# A nanobody against ribosomal protein uS17

## The starting design and its interface

The target is uS17, a protein of the small ribosomal subunit, from unclassified Candidatus Saccharibacteria. All structures and outcomes here come from computation, and none has been measured in the laboratory.

Target sequence: MARTMTGVVSSARGNKTIVVTVATRKTHPLYKKQYTFSKKFMAHDESNEANQGDTVVIAETRPLSARKRFILRDIVERAGVEHKGAADEAILEKPAESEESAE

Starting nanobody: QVQLVESGGGLVQPGGSLRLSCAASRSLDDMLYVGWYRQAPGKERESVASHIIGEPPNYADSVKGRFTISRDNAKNTVYLQMNSLKPEDTAVYYCTTLEIGRRRNSWGQGTQVTVSS

In silico complex, binder last:
Amino acid sequence: MARTMTGVVSSARGNKTIVVTVATRKTHPLYKKQYTFSKKFMAHDESNEANQGDTVVIAETRPLSARKRFILRDIVERAGVEHKGAADEAILEKPAESEESAE
Amino acid sequence: QVQLVESGGGLVQPGGSLRLSCAASRSLDDMLYVGWYRQAPGKERESVASHIIGEPPNYADSVKGRFTISRDNAKNTVYLQMNSLKPEDTAVYYCTTLEIGRRRNSWGQGTQVTVSS
Repeated sequence: MARTMTGVVSSARGNKTIVVTVATRKTHPLYKKQYTFSKKFMAHDESNEANQGDTVVIAETRPLSARKRFILRDIVERAGVEHKGAADEAILEKPAESEESAE
Repeated sequence: QVQLVESGGGLVQPGGSLRLSCAASRSLDDMLYVGWYRQAPGKERESVASHIIGEPPNYADSVKGRFTISRDNAKNTVYLQMNSLKPEDTAVYYCTTLEIGRRRNSWGQGTQVTVSS
């Protein structure tokens, strides 16, 4: 299927747009020392449901804009109850107790 | 899966300070994300402080200027320095991480912080 990546939402300030930080481990070919490389990706969040700190899966899609080439696929773990723009926003009552995870 | 053990909680008077520790069983260099949550009785769990690799720390508005997240990579330990504590900071504090390559966070068992006059 489409290429997917797991990362953490580093910004959810945009309307229907999140910034997700994804990291990979790399091994230096000569010294065999591992190091971490991270990169930020813009992803579409149609329902504005992801918040900063959430662990998410994003999937590659057709470019939605010059820099937005990913879409929010799944919120795997919520960081907490922090919503852009609303200090007293109600809790999302329906976090996915989704059966899409194999359990 | 990485194991996380919190310590440093306790009873403190308003205006006091505590330093929480979260010892990890694996290198913090392998963690995309480390964070502190808290949950008070009758309230939802909320993020307190977080650190995504390559980013500055992020804090909840209610704790900015009072709490500082830090880390000691040699000891594989994440800290939360809590200053100017208030009764509303009373909660169980949890450490969490997301290891690179994993889809789910690891969580500690939590440590109780009670701020009472």

The nanobody, numbered sequentially rather than by an antibody scheme, lays its three binding loops across the target's strands. In CDR1, Leu32 and Tyr33 cover the target's Val8, while Asp30 forms a salt bridge with its Arg25. In CDR2, Ile52 lies beside that same valine, and Glu55 pairs with the target's Lys40. CDR3 spans the surface from the target's Ala23 to its Glu77. The framework joins in, with Tyr37 against the target's Ala79 and Trp107 against its Glu77.

Each candidate carries one or two replacements in the nanobody and is compared with the parent, the best design up to that point.

## The binding loops on the target's strands

What does Leu32Glu do in CDR1?

Prediction: The candidate scores far below the parent. Leu32 rests on the target's Gly7 and Val8, whereas the glutamate version has no reliable docked position. This small nonpolar patch probably offers nothing to compensate a charge pulled out of water.

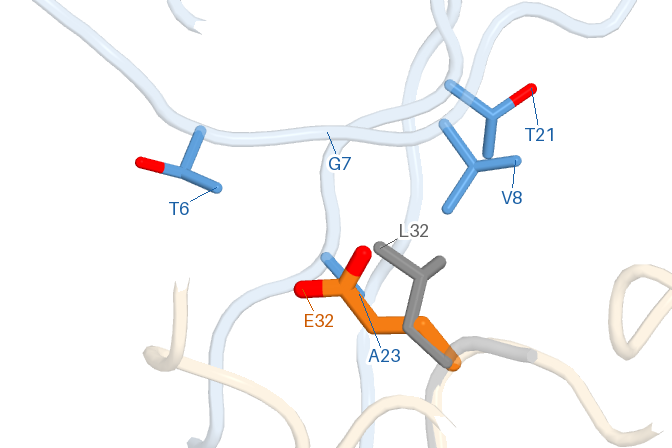
Leu32Glu is overlaid on the parent's pose near the target's Gly7 and Val8, with the old side chain gray, the new one orange and target residues blue. Only one of the repeated predictions is pictured each time, with dashes for its possible hydrogen bonds; only those that persist from model to model count as bonds in the text.

How does Ile53Thr fare in CDR2?

Prediction: This replacement is computed to be unfavorable. Ile53 leans on the target's Thr36, and with threonine the placement of the nanobody becomes uncertain. Both side chains branch at the beta carbon, so the added hydroxyl may be the difficulty at a contact that was nonpolar.

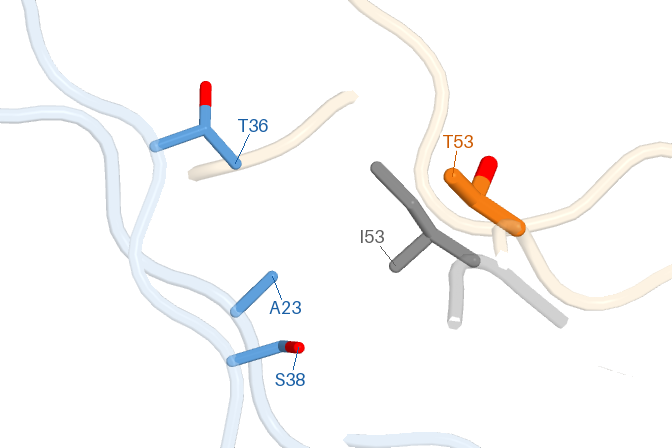
Ile53Thr is shown with the target's Ala23, Thr36 and Ser38.

What follows from pairing Asp29Asn in CDR1 with Arg104Trp in CDR3?

Prediction: A weaker binder is expected. In the parent, Asp29 makes a backbone hydrogen bond with the target's Thr36, and Arg104 both touches the target's Val76 and hydrogen-bonds to its backbone. The candidate gives no dependable pose. Tryptophan lacks arginine's flexible reach, but the loss cannot be assigned to either replacement alone.

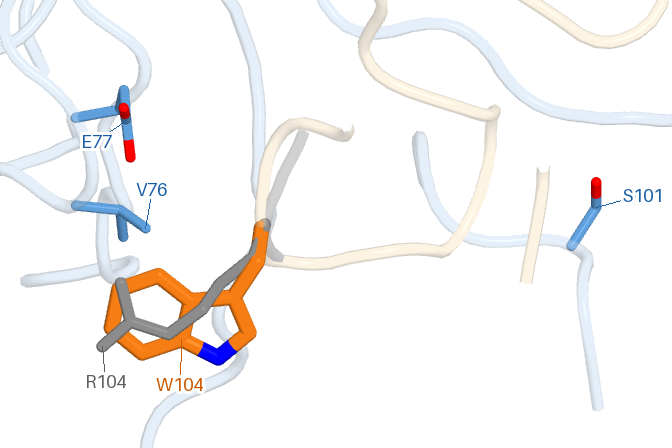
Arg104Trp appears beside the target's Val76 and Glu77.

What is the effect of Ile52Phe in CDR2?

Prediction: It scores below the parent. Ile52 fits against the target's Val8, Ser10 and Thr21, while the phenylalanine version cannot be placed with confidence. A flat ring is still hydrophobic, but it may be the wrong shape for a spot that holds a compact, branched side chain.

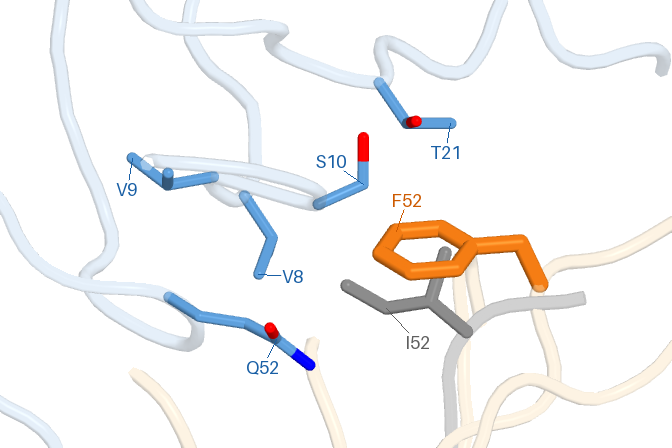
Ile52Phe is drawn with the target's Val8, Ser10 and Thr21.

How does Arg104Pro compare in CDR3?

Prediction: The change is computed to be unfavorable, and the pose is unresolved. Proline has no side-chain donor to reproduce the hydrogen bond from Arg104 to the backbone of the target's Val76. It also restricts the loop's own backbone, and either effect could contribute.

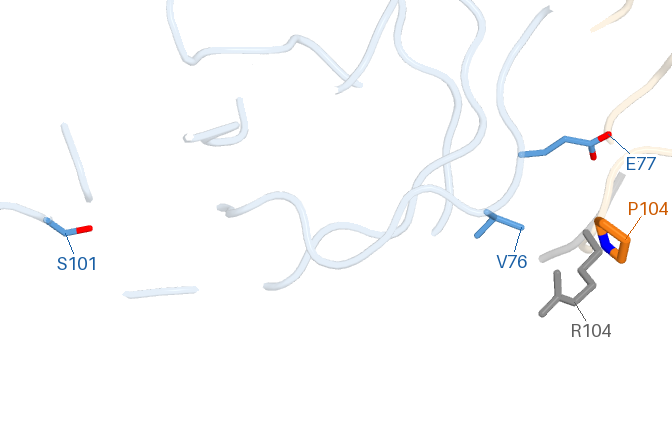
Arg104Pro is seen near the target's Val76 and Glu77.

## Around the target's Arg25, Thr36 and Thr55

What happens with Gly101Val in CDR3?

Prediction: The candidate is expected to be a much stronger binder, and it becomes the parent. Gly101 has no lasting contact with the target, but valine lies against the target's Arg25. Arginine has a hydrocarbon stem below its charged tip, which plausibly suits a small nonpolar partner.

The nanobody also shifts. Leu32 trades the target's Gly7 for its Ala23, and Trp107 no longer packs against its Glu77. In the framework, Tyr37 gains the target's Gly80, and Arg45 hydrogen-bonds to the backbone of its Ala79. The benefit may therefore come from the new seating as well as from the valine's own contact.

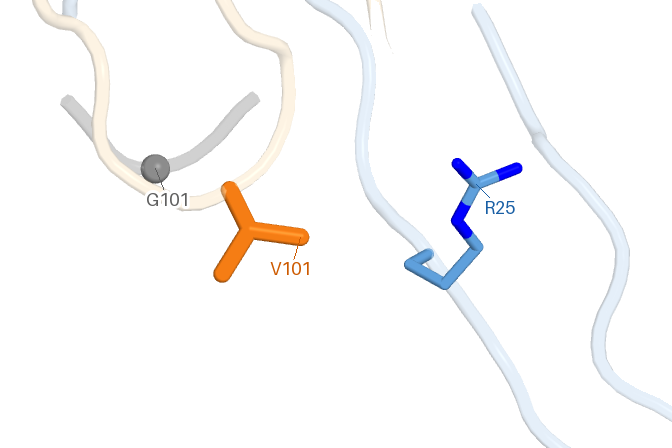
Gly101Val is shown with the target's Arg25.

What comes of Gly54Tyr in CDR2?

Prediction: It scores about level with the parent and is not kept. Where glycine makes no steady contact, tyrosine covers the target's Thr36 and hydrogen-bonds to its backbone. These contacts look useful, and they do not explain the unchanged result.

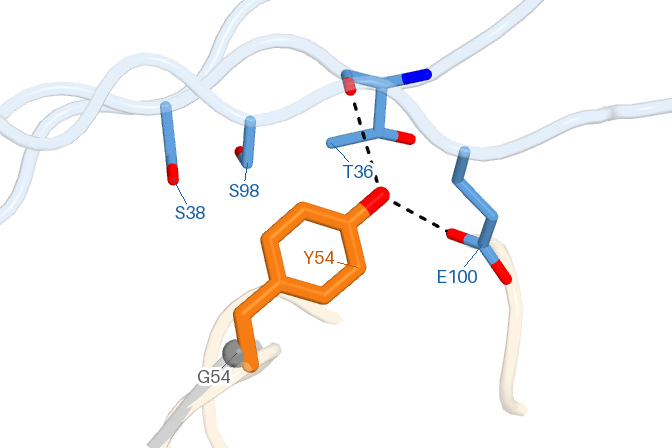
Gly54Tyr is shown near the target's Thr36 and Ser38, with the parent overlaid on the candidate's pose.

How does Asn105Asp fare in CDR3?

Prediction: A much weaker binder is expected. Asn105 hydrogen-bonds to the target's Thr55 and sits against its Glu77, but the aspartate version finds no convincing pose. The two side chains are almost the same size, which points to chemistry: aspartate loses the amide donor and would put a negative charge beside a glutamate.

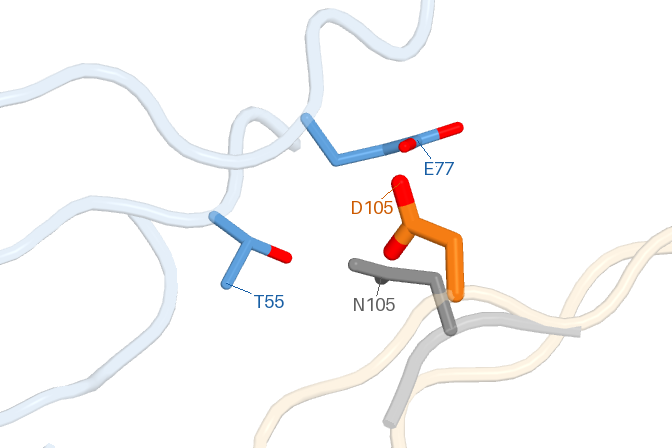
Asn105Asp is overlaid on the parent's pose beside the target's Thr55 and Glu77.

What do Ile53Val in CDR2 and Ile100Phe in CDR3 do together?

Prediction: The pair scores far below the parent. Ile53 touches the target's Thr36, and Ile100 nestles among its Ala23, Thr24 and Thr36. With both replaced, no trustworthy arrangement emerges. Fitting a ring into that space seems a greater disturbance than trimming a carbon from position 53, though this candidate cannot separate the two.

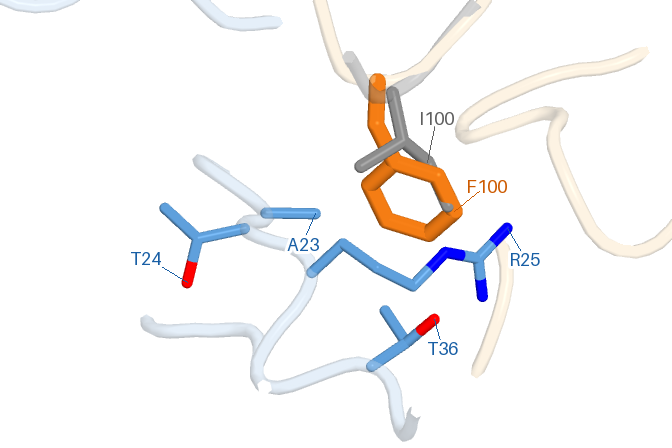
Ile100Phe is laid onto the parent's pose among the target's Ala23, Thr24, Arg25 and Thr36.

What about Tyr33Ile in CDR1 combined with Leu98Tyr in CDR3?

Prediction: This combination is computed to be strongly unfavorable. Tyr33 spans the target's Val8 and Gly53, and Leu98 lies on its Thr55; the candidate's binding position is uncertain. Removing a broad ring at one site could leave a gap, and adding one at the other could cause crowding. Either or both may be responsible.

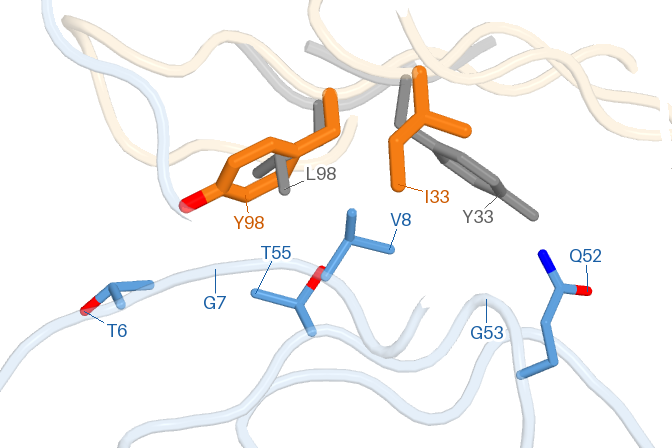
Tyr33Ile and Leu98Tyr are overlaid on the parent's pose near the target's Val8, Gly53 and Thr55.

Where do Asp30Phe in CDR1 and Leu98Arg in CDR3 leave the design?

Prediction: The candidate scores far below the parent. Phe30 lies against the target's Arg25 but cannot form the salt bridge that Asp30 makes. Arg98 keeps leucine's contact with the target's Thr55 and adds a hydrogen bond to it.

The pose moves too. The backbone hydrogen bond of Asp29 switches from the target's Arg25 to its Thr36, Leu32 leaves its Ala23, and Tyr33 leaves its Val8. Tyr37 gains a hydrogen bond to the backbone of the target's Gly80, and Arg45 a salt bridge with its Glu82. These gains apparently cannot offset the loosened hold of CDR1, although neither replacement can be singled out.

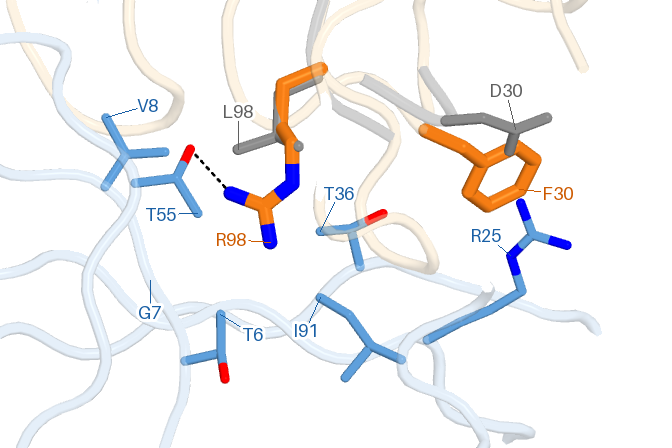
Asp30Phe and Leu98Arg appear with the target's Arg25 and Thr55, with the parent overlaid on the candidate's pose.

## The CDR2 face

What is the effect of Asn58Tyr?

Prediction: The replacement is computed to be favorable and is carried forward in a new parent. Asn58 hydrogen-bonds to the target's Gln52. Tyrosine instead rests on that glutamine and reaches the target's Glu82 with a hydrogen bond. A long ring with a polar tip seems well suited to linking these two loop residues.

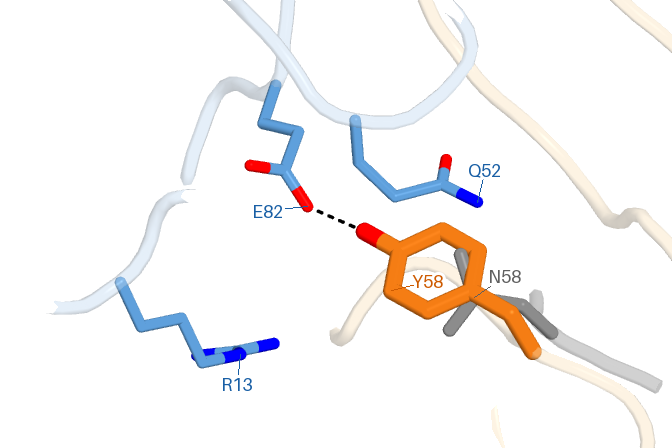
Asn58Tyr is drawn with the target's Arg13, Gln52 and Glu82.

How does Ile53Val fare by itself?

Prediction: It scores about the same as the parent, which stays in place. Valine preserves the contact with the target's Thr36. Since threonine is similar in size yet scores below isoleucine, nonpolar character may matter more here than length. The result also casts suspicion on Ile100Phe in the earlier pair, although the parents differ.

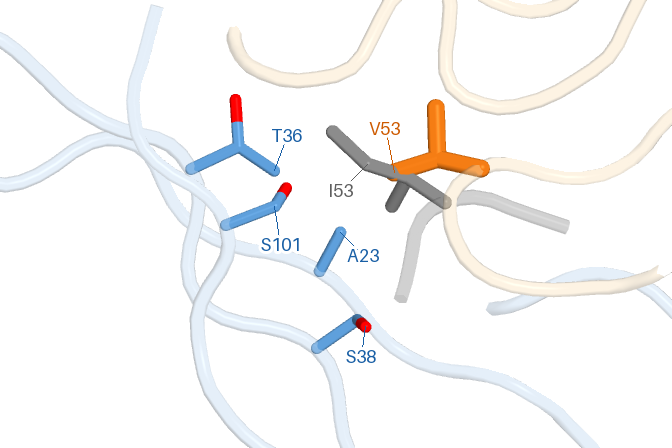
Ile53Val is shown near the target's Ala23, Thr36 and Ser38.

What does Ile52Leu do?

Prediction: The candidate is expected to bind much more weakly. The fit of Ile52 against the target's Val8, Ser10 and Thr21 gives way to an uncertain pose. Leucine has the same atoms as isoleucine but branches one carbon farther out, so this site appears sensitive to exact shape.

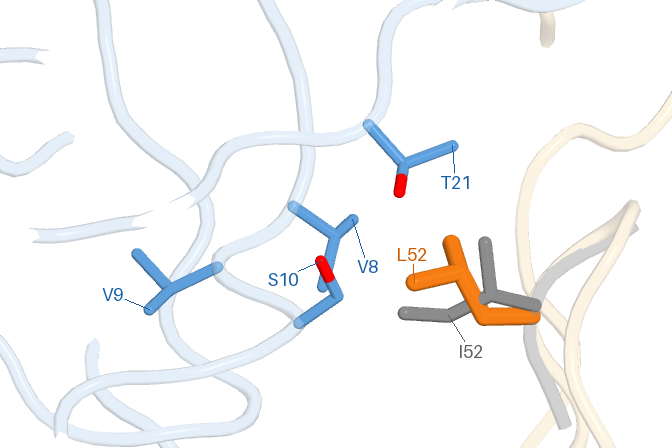
Ile52Leu appears beside the target's Val8, Ser10 and Thr21.

How does Ile52Ser compare?

Prediction: This change is computed to be highly unfavorable, and the nanobody has no well-defined position. Serine is small and polar, and would probably leave bare much of the surface that isoleucine covers on the target's Val8, Ser10 and Thr21. Larger, equal-sized and smaller side chains thus all score below isoleucine.

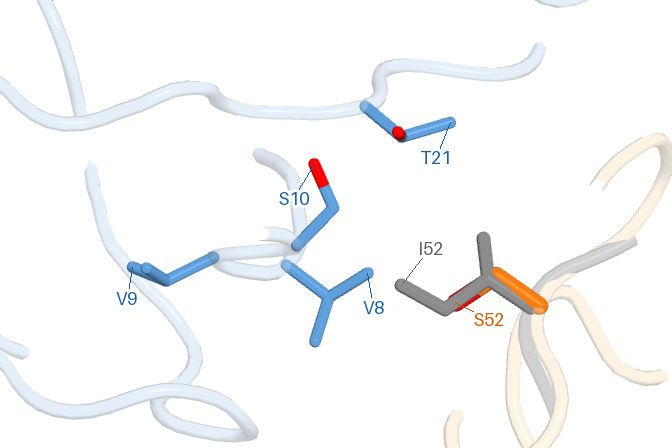
Ile52Ser is overlaid on the parent's pose by the target's Val8, Ser10 and Thr21.

What happens when Ile53Val is combined with Gly54Tyr?

Prediction: The pair scores above the parent, and both replacements are kept. Position 53 gives up the target's Thr36 and only grazes its Ser38. Tyr54, replacing a glycine with no steady contact, covers that Thr36 and hydrogen-bonds to its backbone.

Each replacement is roughly neutral alone, so the shorter valine may give the ring room to settle. However, Gly54Tyr alone was tested in a parent without Tyr58, so that cooperation remains an inference.

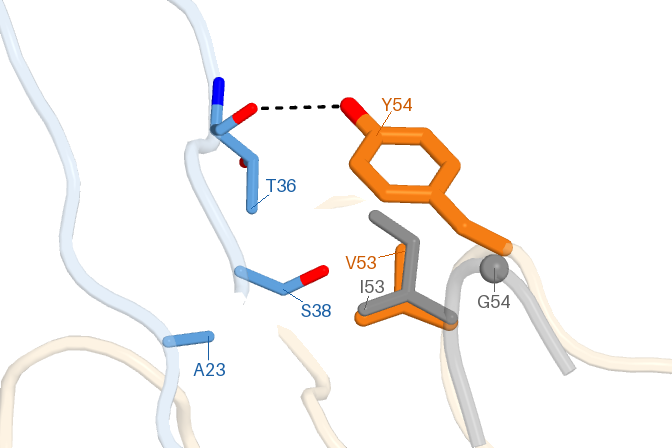
Ile53Val and Gly54Tyr are shown with the target's Ala23, Thr36 and Ser38.

## The whole interface

The best design overall carries Ile53Val, Gly54Tyr, Asn58Tyr and Gly101Val. It is expected to be a much stronger binder than the starting nanobody, and its interface is modelled with confidence.

Final nanobody: QVQLVESGGGLVQPGGSLRLSCAASRSLDDMLYVGWYRQAPGKERESVASHIVYEPPYYADSVKGRFTISRDNAKNTVYLQMNSLKPEDTAVYYCTTLEIVRRRNSWGQGTQVTVSS

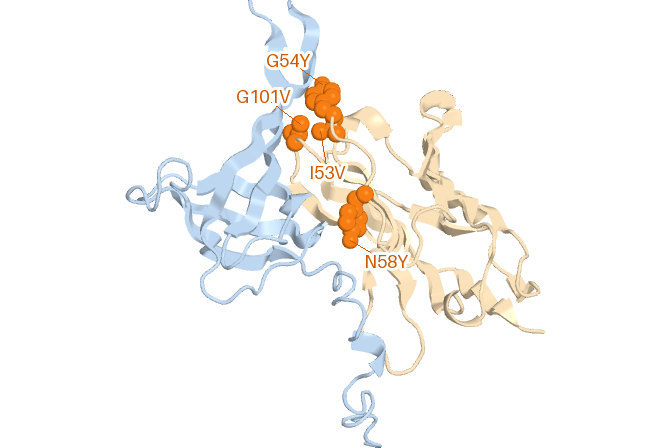
The whole complex is shown with the target pale blue, the nanobody pale orange and the side chains that differ from the start as orange spheres.

The predictions favor closely fitted, largely nonpolar side chains on the target's strands. The nanobody's Leu32, Tyr33 and Ile52 gather around the target's Val8, with isoleucine preferred over every alternative tried at 52. Ile100 and Leu98 cover the target's Ala23 and Thr55, respectively, though their replacements are tested only in pairs. A small hydrophobic side chain at 101 gives the largest predicted gain, meeting the target's Arg25 while Asp30 pairs with its charge.

Around this core, the predictions favor tyrosines that both cover surface and hydrogen-bond: Tyr58 at the target's Gln52 and Glu82, and Tyr54, accompanied by Val53, at its Thr36. Neutral Asn105 suits the target's Thr55 and Glu77. Glu55 keeps its salt bridge with the target's Lys40, and framework residues Tyr37, Glu44, Arg45 and Ser47 hold the target's loop from Arg78 to Val81, although no candidate varies these positions.

The predictions disfavor a negative charge at nanobody position 32 or 105, a polar threonine at 53, proline at 104 and a change of shape at 52. They also suggest caution with any change that draws CDR1 away from the target's Val8 and Arg25, even if it adds polar contacts elsewhere.